Q: How does a nanobody grip a site where charged side chains, exposed backbone and hydrophobic patches lie side by side? The target is a hydantoinase/oxoprolinase N-terminal domain-containing protein from Eurotiales.

Its sequence is: MATTGRGIRVAIDRGGTFTDCIGNPGTGKLEDDIVIKLLSEDPENYDDAPLEGIRRLLSKFTGRNIRRGNR

The starting nanobody is: QVQLVESGGGLVQAGGSLRLSCAASGFTLSNAHVWWYRQAPGKEREWVAAITPSGAGTWYADSVKGRFTISRDNAKNTVYLQMNSLKPEDTAVYYCNVYAKNPYGYNDEYWGQGTQVTVSA

Here is the predicted structure of the unmutated complex.
């Protein structure tokens, strides 16, 4: 049996100053959503806030270290 | 003043058991996502287990599945990792990692200092 339909769903709400990254781990419970807040512009640490938010959430919920390109 | 403190590590013989604790002070874990990671000398940090705030979601690395159990006790503001049937390859520093909701509704990330687990043959 494949787990192909099982994955974290990520939604991005980009504002002028902050980007909210919402992760839904698929438990069916709203309290299990995770919200990460990033500066929309932080060139010292990342080039693209939505991509950085997705990268962080994927690494936490897939167990894979997604560090390539994070510099 | 926020802190995460792991405890419960030590030296144990193969086949033995330990229970690790991750206790928070200065913030509440009841709405937090909690992970356990481990890092052996010379190796990259390894994701071990995860638990959602409700407890409805738990995940385990394949290497620990069936032997380790993550759980939470919100009344004690603590998350546990019960480690059974320990093997020498489980030897590592174990870290808890927390995303906890701040007063503004966002999750802040915290790491503990780590607790050493050593499993002898």
């Amino acid at each position: 049996m494949a787990t192909t339909g099982r994955g974290i769903r990520v939604a991005i709400d980009r504002g002028g100053t902050f980007t909210d990254c919402i992760g839904n781990p698929g438990t069916g419970k709203l309290e299990d959503d995770i919200v990460i807040k990033l500066l929309s512009e932080d060139p010292e640490n990342y080039d693209d806030a939505p991509l950085e938010g997705i990268r962080r959430l994927l690494s936490k919920f897939t167990g894979r270290n997604i560090r390539r390109g994070n510099r | 003043q926020v802190q995460l403190v792991e405890s419960g590590g030590g030296l144990v013989q193969a086949g033995g058991s330990l229970r690790l604790s991750c206790a928070a002070s200065g913030f509440t874990l009841s709405n937090a996502h909690v992970w356990w990671y481990r890092q052996a000398p010379g190796k990259e940090r390894e994701w071990v287990a995860a638990i959602t705030p409700s407890g409805a979601g738990t995940w385990y690395a394949d290497s620990v599945k069936g032997r380790f159990t993550i759980s939470r006790d919100n009344a004690k503001n603590t998350v546990y990792l019960q480690m059974n049937s320990l093997k020498p390859e489980d030897t590592a520093v174990y870290y808890c990692n927390v995303y906890a909701k701040n007063p503004y509704g966002y999750n802040d990330e915290y790491w503990g200092q780590g607790t050493q687990v050593t499993v002898s043959a």

A: It has to satisfy polar groups while covering the greasy surface between them. All structures and binding outcomes here come from computed models of the complex, not from measurements. Numbering is sequential along each chain rather than by an antibody scheme.

At the start, CDR2 surrounds target Asp32, CDR3 pairs with the strand at target Val35, and binder Trp35, Tyr37, Trp47 and Asn97 hydrogen-bond to target Lys60.

Q: What happens with H33T in CDR1 and Y106V in CDR3 together?

A: The candidate is a far poorer predicted binder, with no reliable pose. Binder His33 originally hydrogen-bonds to the backbone of target Asp32 and touches Ile34 and Phe61, while binder Tyr106 covers target Asp20, Val35 and Lys37. Either lost ring could be responsible.

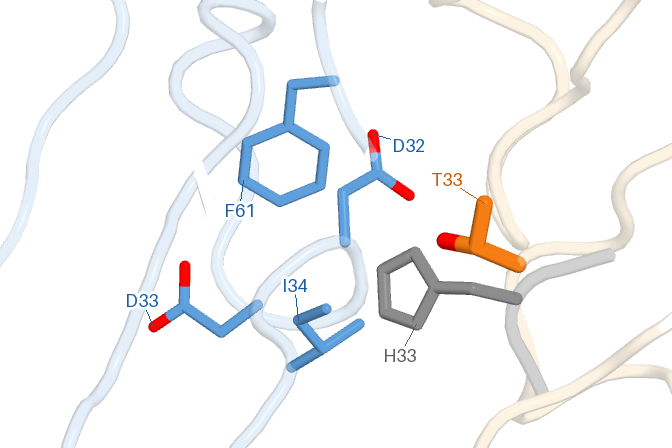
H33T beside target Asp32, Ile34 and Phe61, with the old side chain gray, the new one orange and target residues blue. Here and below, any dashes link polar atoms that lie close in one sampled model; the text follows the consensus of the predictions, so the two can differ.

Q: And W59G, in CDR2?

A: It gives a better predicted binder and becomes the baseline. The tryptophan rests against target Arg6 and Pro25, whereas glycine only grazes target Met1. Binder Thr52 now reaches target Pro25, so removing bulk may let CDR2 settle differently.

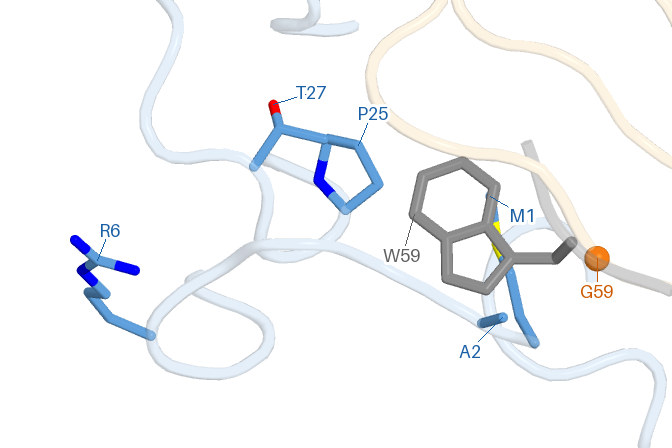
W59G with target Met1, Arg6 and Pro25.

Q: What does N107S do in CDR3?

A: This candidate is a better predicted binder, and the mutation is carried forward. Asparagine pairs backbone to backbone with target Val35. Serine pairs with target Lys37 instead, also hydrogen-bonds to that backbone through its hydroxyl, and touches target Ile36. The short side chain seems to allow a different alignment along the strand.

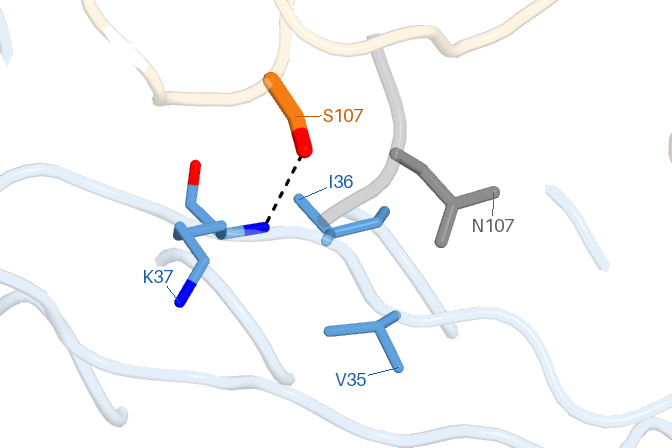
N107S along target Val35, Ile36 and Lys37, with the old binder overlaid on the new pose.

Q: How about its neighbor, with Y106Q?

A: That is a poorer predicted binder. In this baseline, binder Tyr106 lies against target Phe18 and Leu39, while glutamine meets only target Lys37. An amide probably cannot replace a ring on that hydrophobic patch.

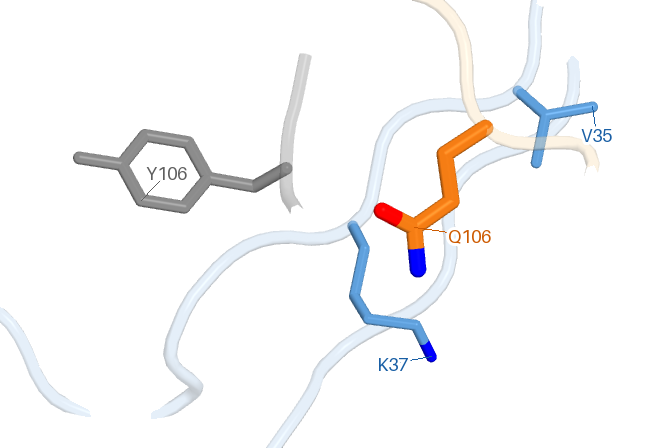
Y106Q near target Val35 and Lys37, with the old binder overlaid on the new pose.

Q: What comes of P53I in CDR2?

A: A far poorer predicted binder. Proline sits against target Asp32; isoleucine leans on target Glu31 and makes a backbone hydrogen bond to Asp32. Those contacts hardly explain the drop, but proline's rigidity may shape the turn.

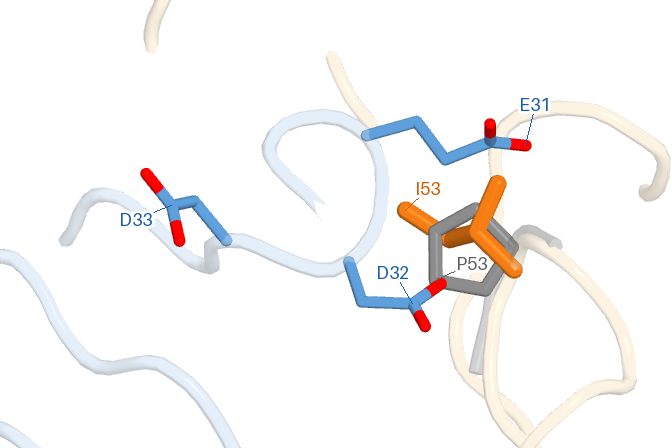
P53I beside target Glu31, Asp32 and Asp33.

Q: How does S107Y fare?

A: It makes a much poorer predicted binder. Tyrosine hydrogen-bonds to the backbone of target Asp33, but the strand pairing slips from target Lys37 back to Val35. The ring may not fit where serine sits.

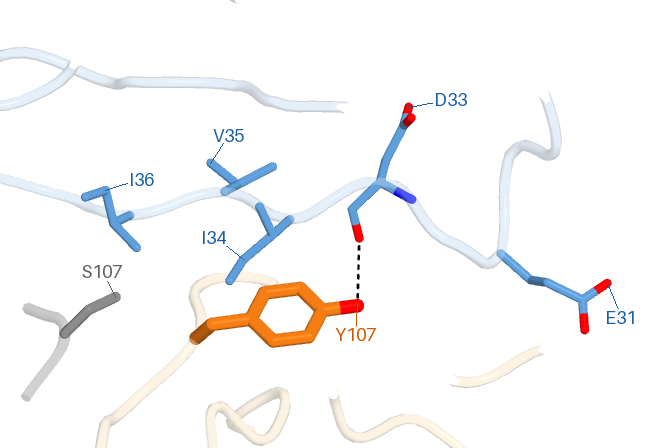
S107Y with target Asp33, Ile34 and Val35, with the old binder overlaid on the new pose.

Q: And a flexible side chain there, S107M?

A: The candidate is a poorer predicted binder. Methionine finds hydrophobic company in target Ile34 and Val35, yet it too gives up serine's bonds to target Lys37.

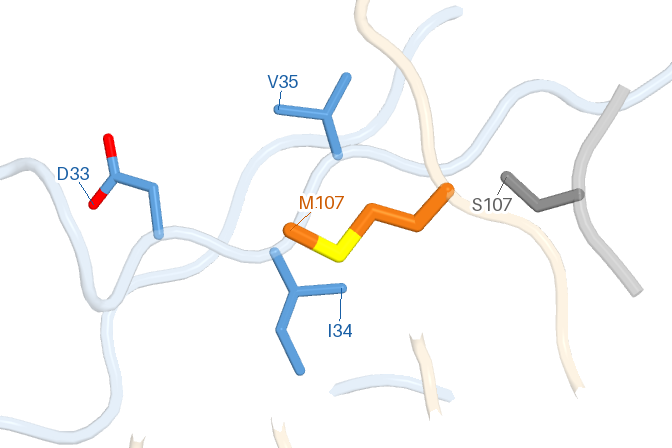
S107M near target Ile34 and Val35, with the old binder overlaid on the new pose.

Q: What about W35Q in CDR1?

A: It is a far poorer predicted binder, and the models cannot place it with confidence. The tryptophan lies against target Lys60 and hydrogen-bonds to its backbone. Glutamine can also donate hydrogen bonds, so the ring's shape and breadth probably matter.

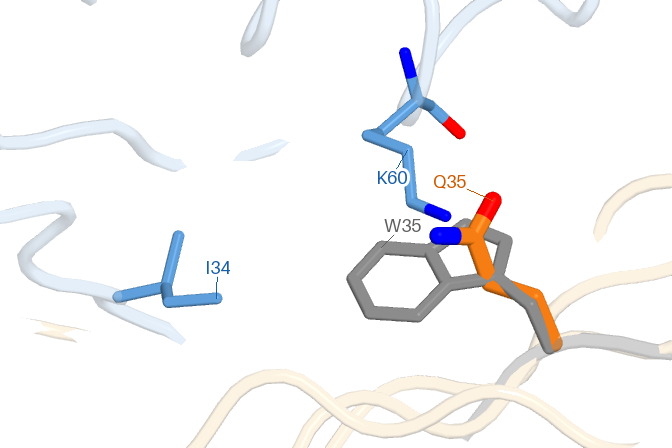
W35Q by target Ile34 and Lys60, with the variant overlaid on the earlier pose.

Q: What if Y99I and S107E come together?

A: The pair yields a much poorer predicted binder. At binder position 99, isoleucine keeps tyrosine's contacts with target Ile34 and Lys60 but loses Ile36. The glutamate bonds to the backbone of target Val35 rather than Lys37. Their effects cannot be separated.

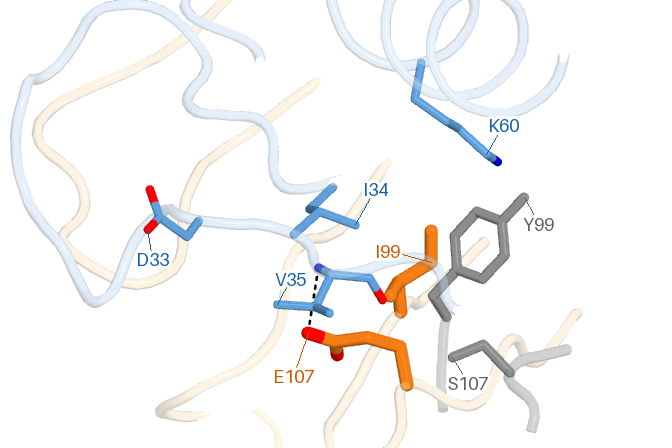
Y99I and S107E with target Ile34, Val35 and Lys60, with the old binder overlaid on the new pose.

Q: And the uncharged S107Q alone?

A: It is a poorer predicted binder than the baseline. Pairing returns to target Val35, and binder Tyr99 loses target Ile36. Every larger residue tried here ends up by Val35, which suggests that size governs the alignment.

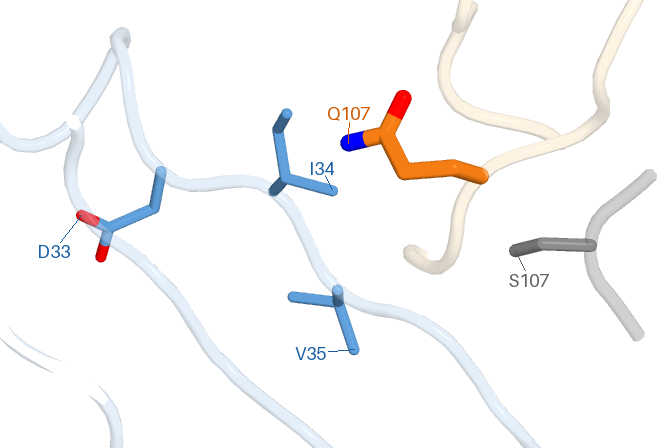
S107Q beside target Ile34 and Val35, with the old binder overlaid on the new pose.

Q: Back in CDR2, what do P53A and S54D do?

A: They give a far poorer predicted binder that lacks a dependable pose. In the baseline, binder Pro53 touches target Asp32, and binder Ser54 bonds to it through both backbone and hydroxyl. An aspartate could be repelled there, though losing proline may also contribute.

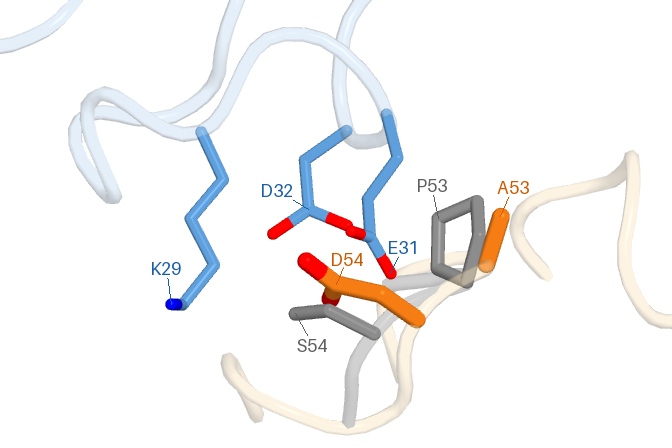
P53A and S54D near target Lys29, Glu31 and Asp32, with the variant overlaid on the earlier pose.

Q: What about P53N by itself?

A: This too is a far poorer predicted binder. No trustworthy pose shows what replaces proline's contact with target Asp32, but the result fits a turn that depends on proline's constraint.

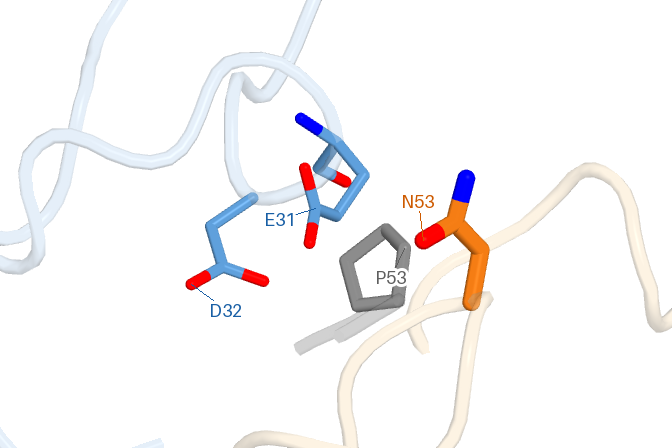
P53N with target Glu31 and Asp32.

Q: And S54N, leaving the proline alone?

A: The result is a much poorer predicted binder. Asparagine hydrogen-bonds to target Glu31 instead of Asp32. Binder Thr52 also loses its bond to Asp32, and binder Ala56 leaves target Lys29, so the disturbance spreads along the loop.

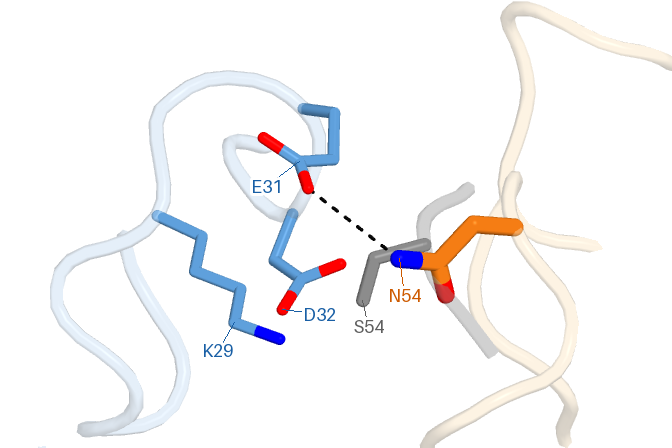
S54N beside target Lys29, Glu31 and Asp32.

Q: How does the hydrophobic S54L compare with the baseline?

A: It is likewise a far poorer predicted binder. Leucine touches target Glu31, but serine's bonds to target Asp32 vanish, along with the same neighboring contacts. Since polar and greasy replacements behave alike, a small hydroxyl appears to be what fits.

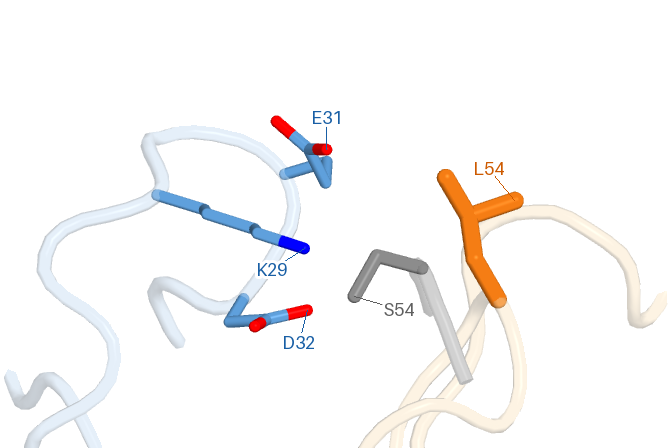
S54L beside target Lys29, Glu31 and Asp32.

Q: In CDR3, what follows from G105R with Y106H?

A: A poorer predicted binder. Glycine skims target Phe18 and Lys37, and arginine merely brushes target Val35. Histidine trades tyrosine's contacts with target Phe18 and Leu39 for Val35 and Lys37. A new bond from binder Lys101 to the backbone of target Glu31 apparently cannot compensate.

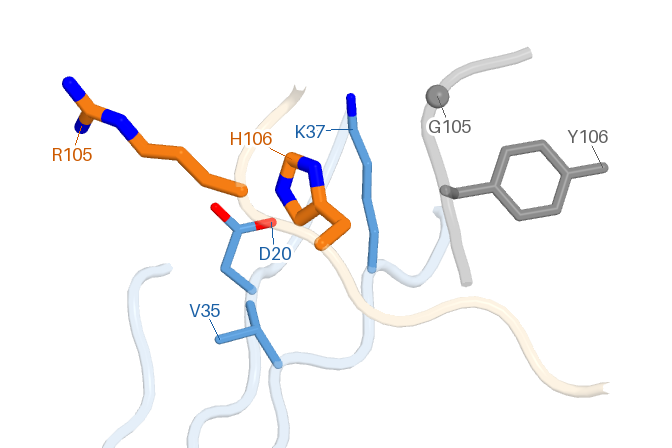
G105R and Y106H near target Asp20, Val35 and Lys37, with the old binder overlaid on the new pose.

Q: And Y106H on its own?

A: That alone makes a poorer predicted binder. Like glutamine, histidine touches target Lys37 and misses Phe18 and Leu39, suggesting that its ring is too small or polar for the patch.

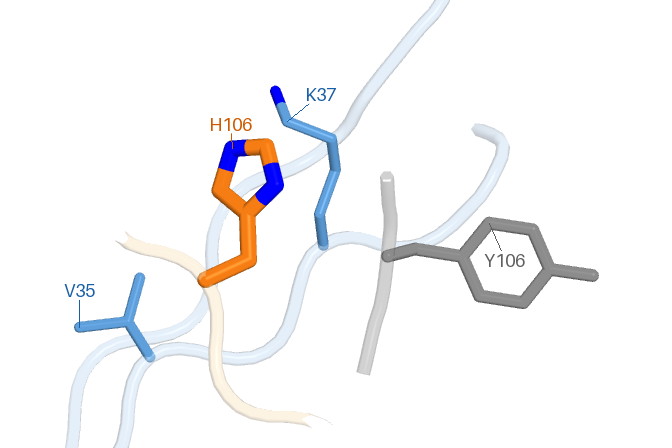
Y106H by target Val35 and Lys37, with the old binder overlaid on the new pose.

Q: What about A32P in CDR1 with A50Y in CDR2?

A: This candidate is a better predicted binder and becomes the baseline. Neither alanine has a steady target contact, nor does the new proline. Binder Tyr50, however, lies against target Pro25 and Phe61, while binder Trp35 and Trp47 gain target Phe61 and Thr62, respectively. Added hydrophobic packing is a plausible cause, but neither mutation is tested alone.

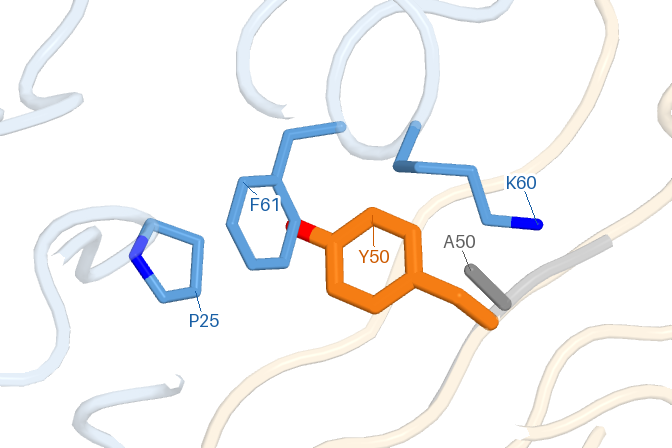
A50Y with target Pro25, Lys60 and Phe61.

Q: On that baseline, how do P53I and G57P fare?

A: They produce a far poorer predicted binder. Isoleucine gives up proline's packing against target Glu31 and Asp32 for a backbone bond to Asp32, and binder Pro57 presses on target Thr27, which glycine only grazes. The pose shifts: binder Tyr106 gains target Asp20, but binder His33 loses target Phe61 and binder Tyr50 loses target Pro25. This echoes P53I alone, though G57P's share is unknown.

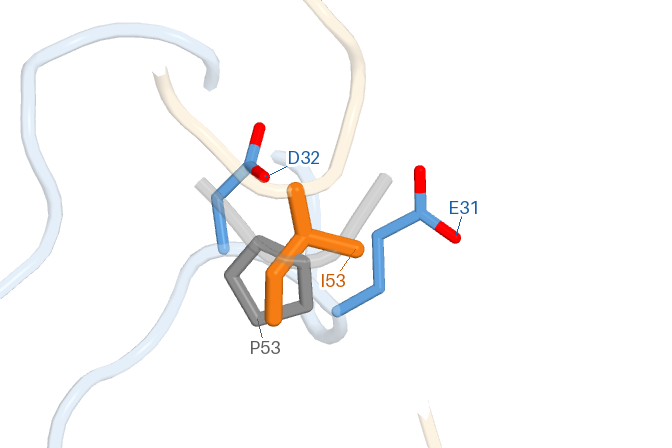
P53I next to target Glu31 and Asp32.

Q: And G105P in CDR3?

A: It is a poorer predicted binder. Proline rests on target Phe18, which glycine scarcely reaches, so the contacts do not explain the result. The loop may need glycine's backbone freedom.

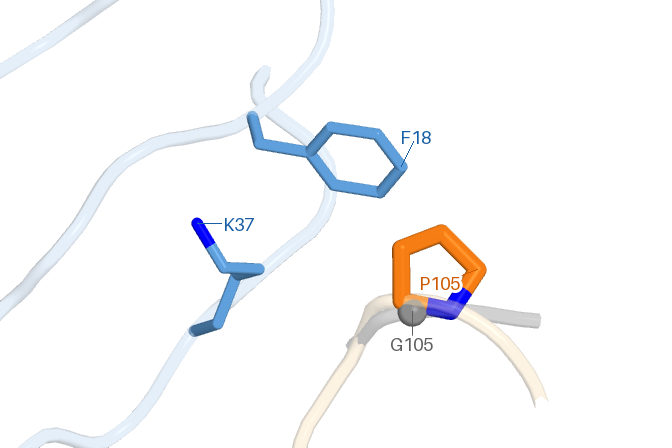
G105P near target Phe18 and Lys37.

Q: Which candidate is best overall?

A: The one carrying A32P, A50Y, W59G and N107S. It is a far better predicted binder than the starting nanobody, with a confidently modelled interface.

Its sequence is: QVQLVESGGGLVQAGGSLRLSCAASGFTLSNPHVWWYRQAPGKEREWVAYITPSGAGTGYADSVKGRFTISRDNAKNTVYLQMNSLKPEDTAVYYCNVYAKNPYGYSDEYWGQGTQVTVSA

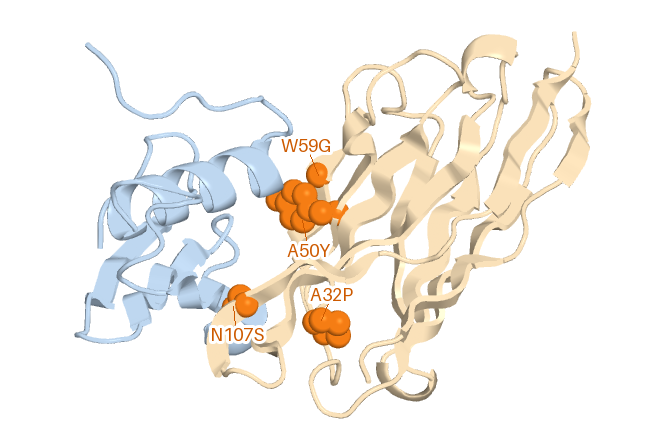
The final complex, with the target pale blue, the binder pale orange and side chains that differ from the start as orange spheres.

Q: So what does this target want from a binder?

A: Around target Asp32, the predictions favor a compact turn, with binder Pro53 between the small hydroxyl donors Thr52 and Ser54. Around target Lys60 and Phe61, they favor rings, notably binder Trp35 and probably His33 and Tyr50. Binder Tyr37, Trp47 and Asn97 add hydrogen bonds to that lysine and binder Glu109 a salt bridge, though no mutation tests these.

Along the target strand, they favor a small serine at binder position 107, paired with target Lys37, and a broad ring at binder position 106 over target Phe18 and Leu39. Glycine is preferred at binder positions 59 and 105. The predictions argue against replacing binder Pro53, enlarging Ser54 or Ser107, or exchanging Trp35 or Tyr106 for smaller polar side chains.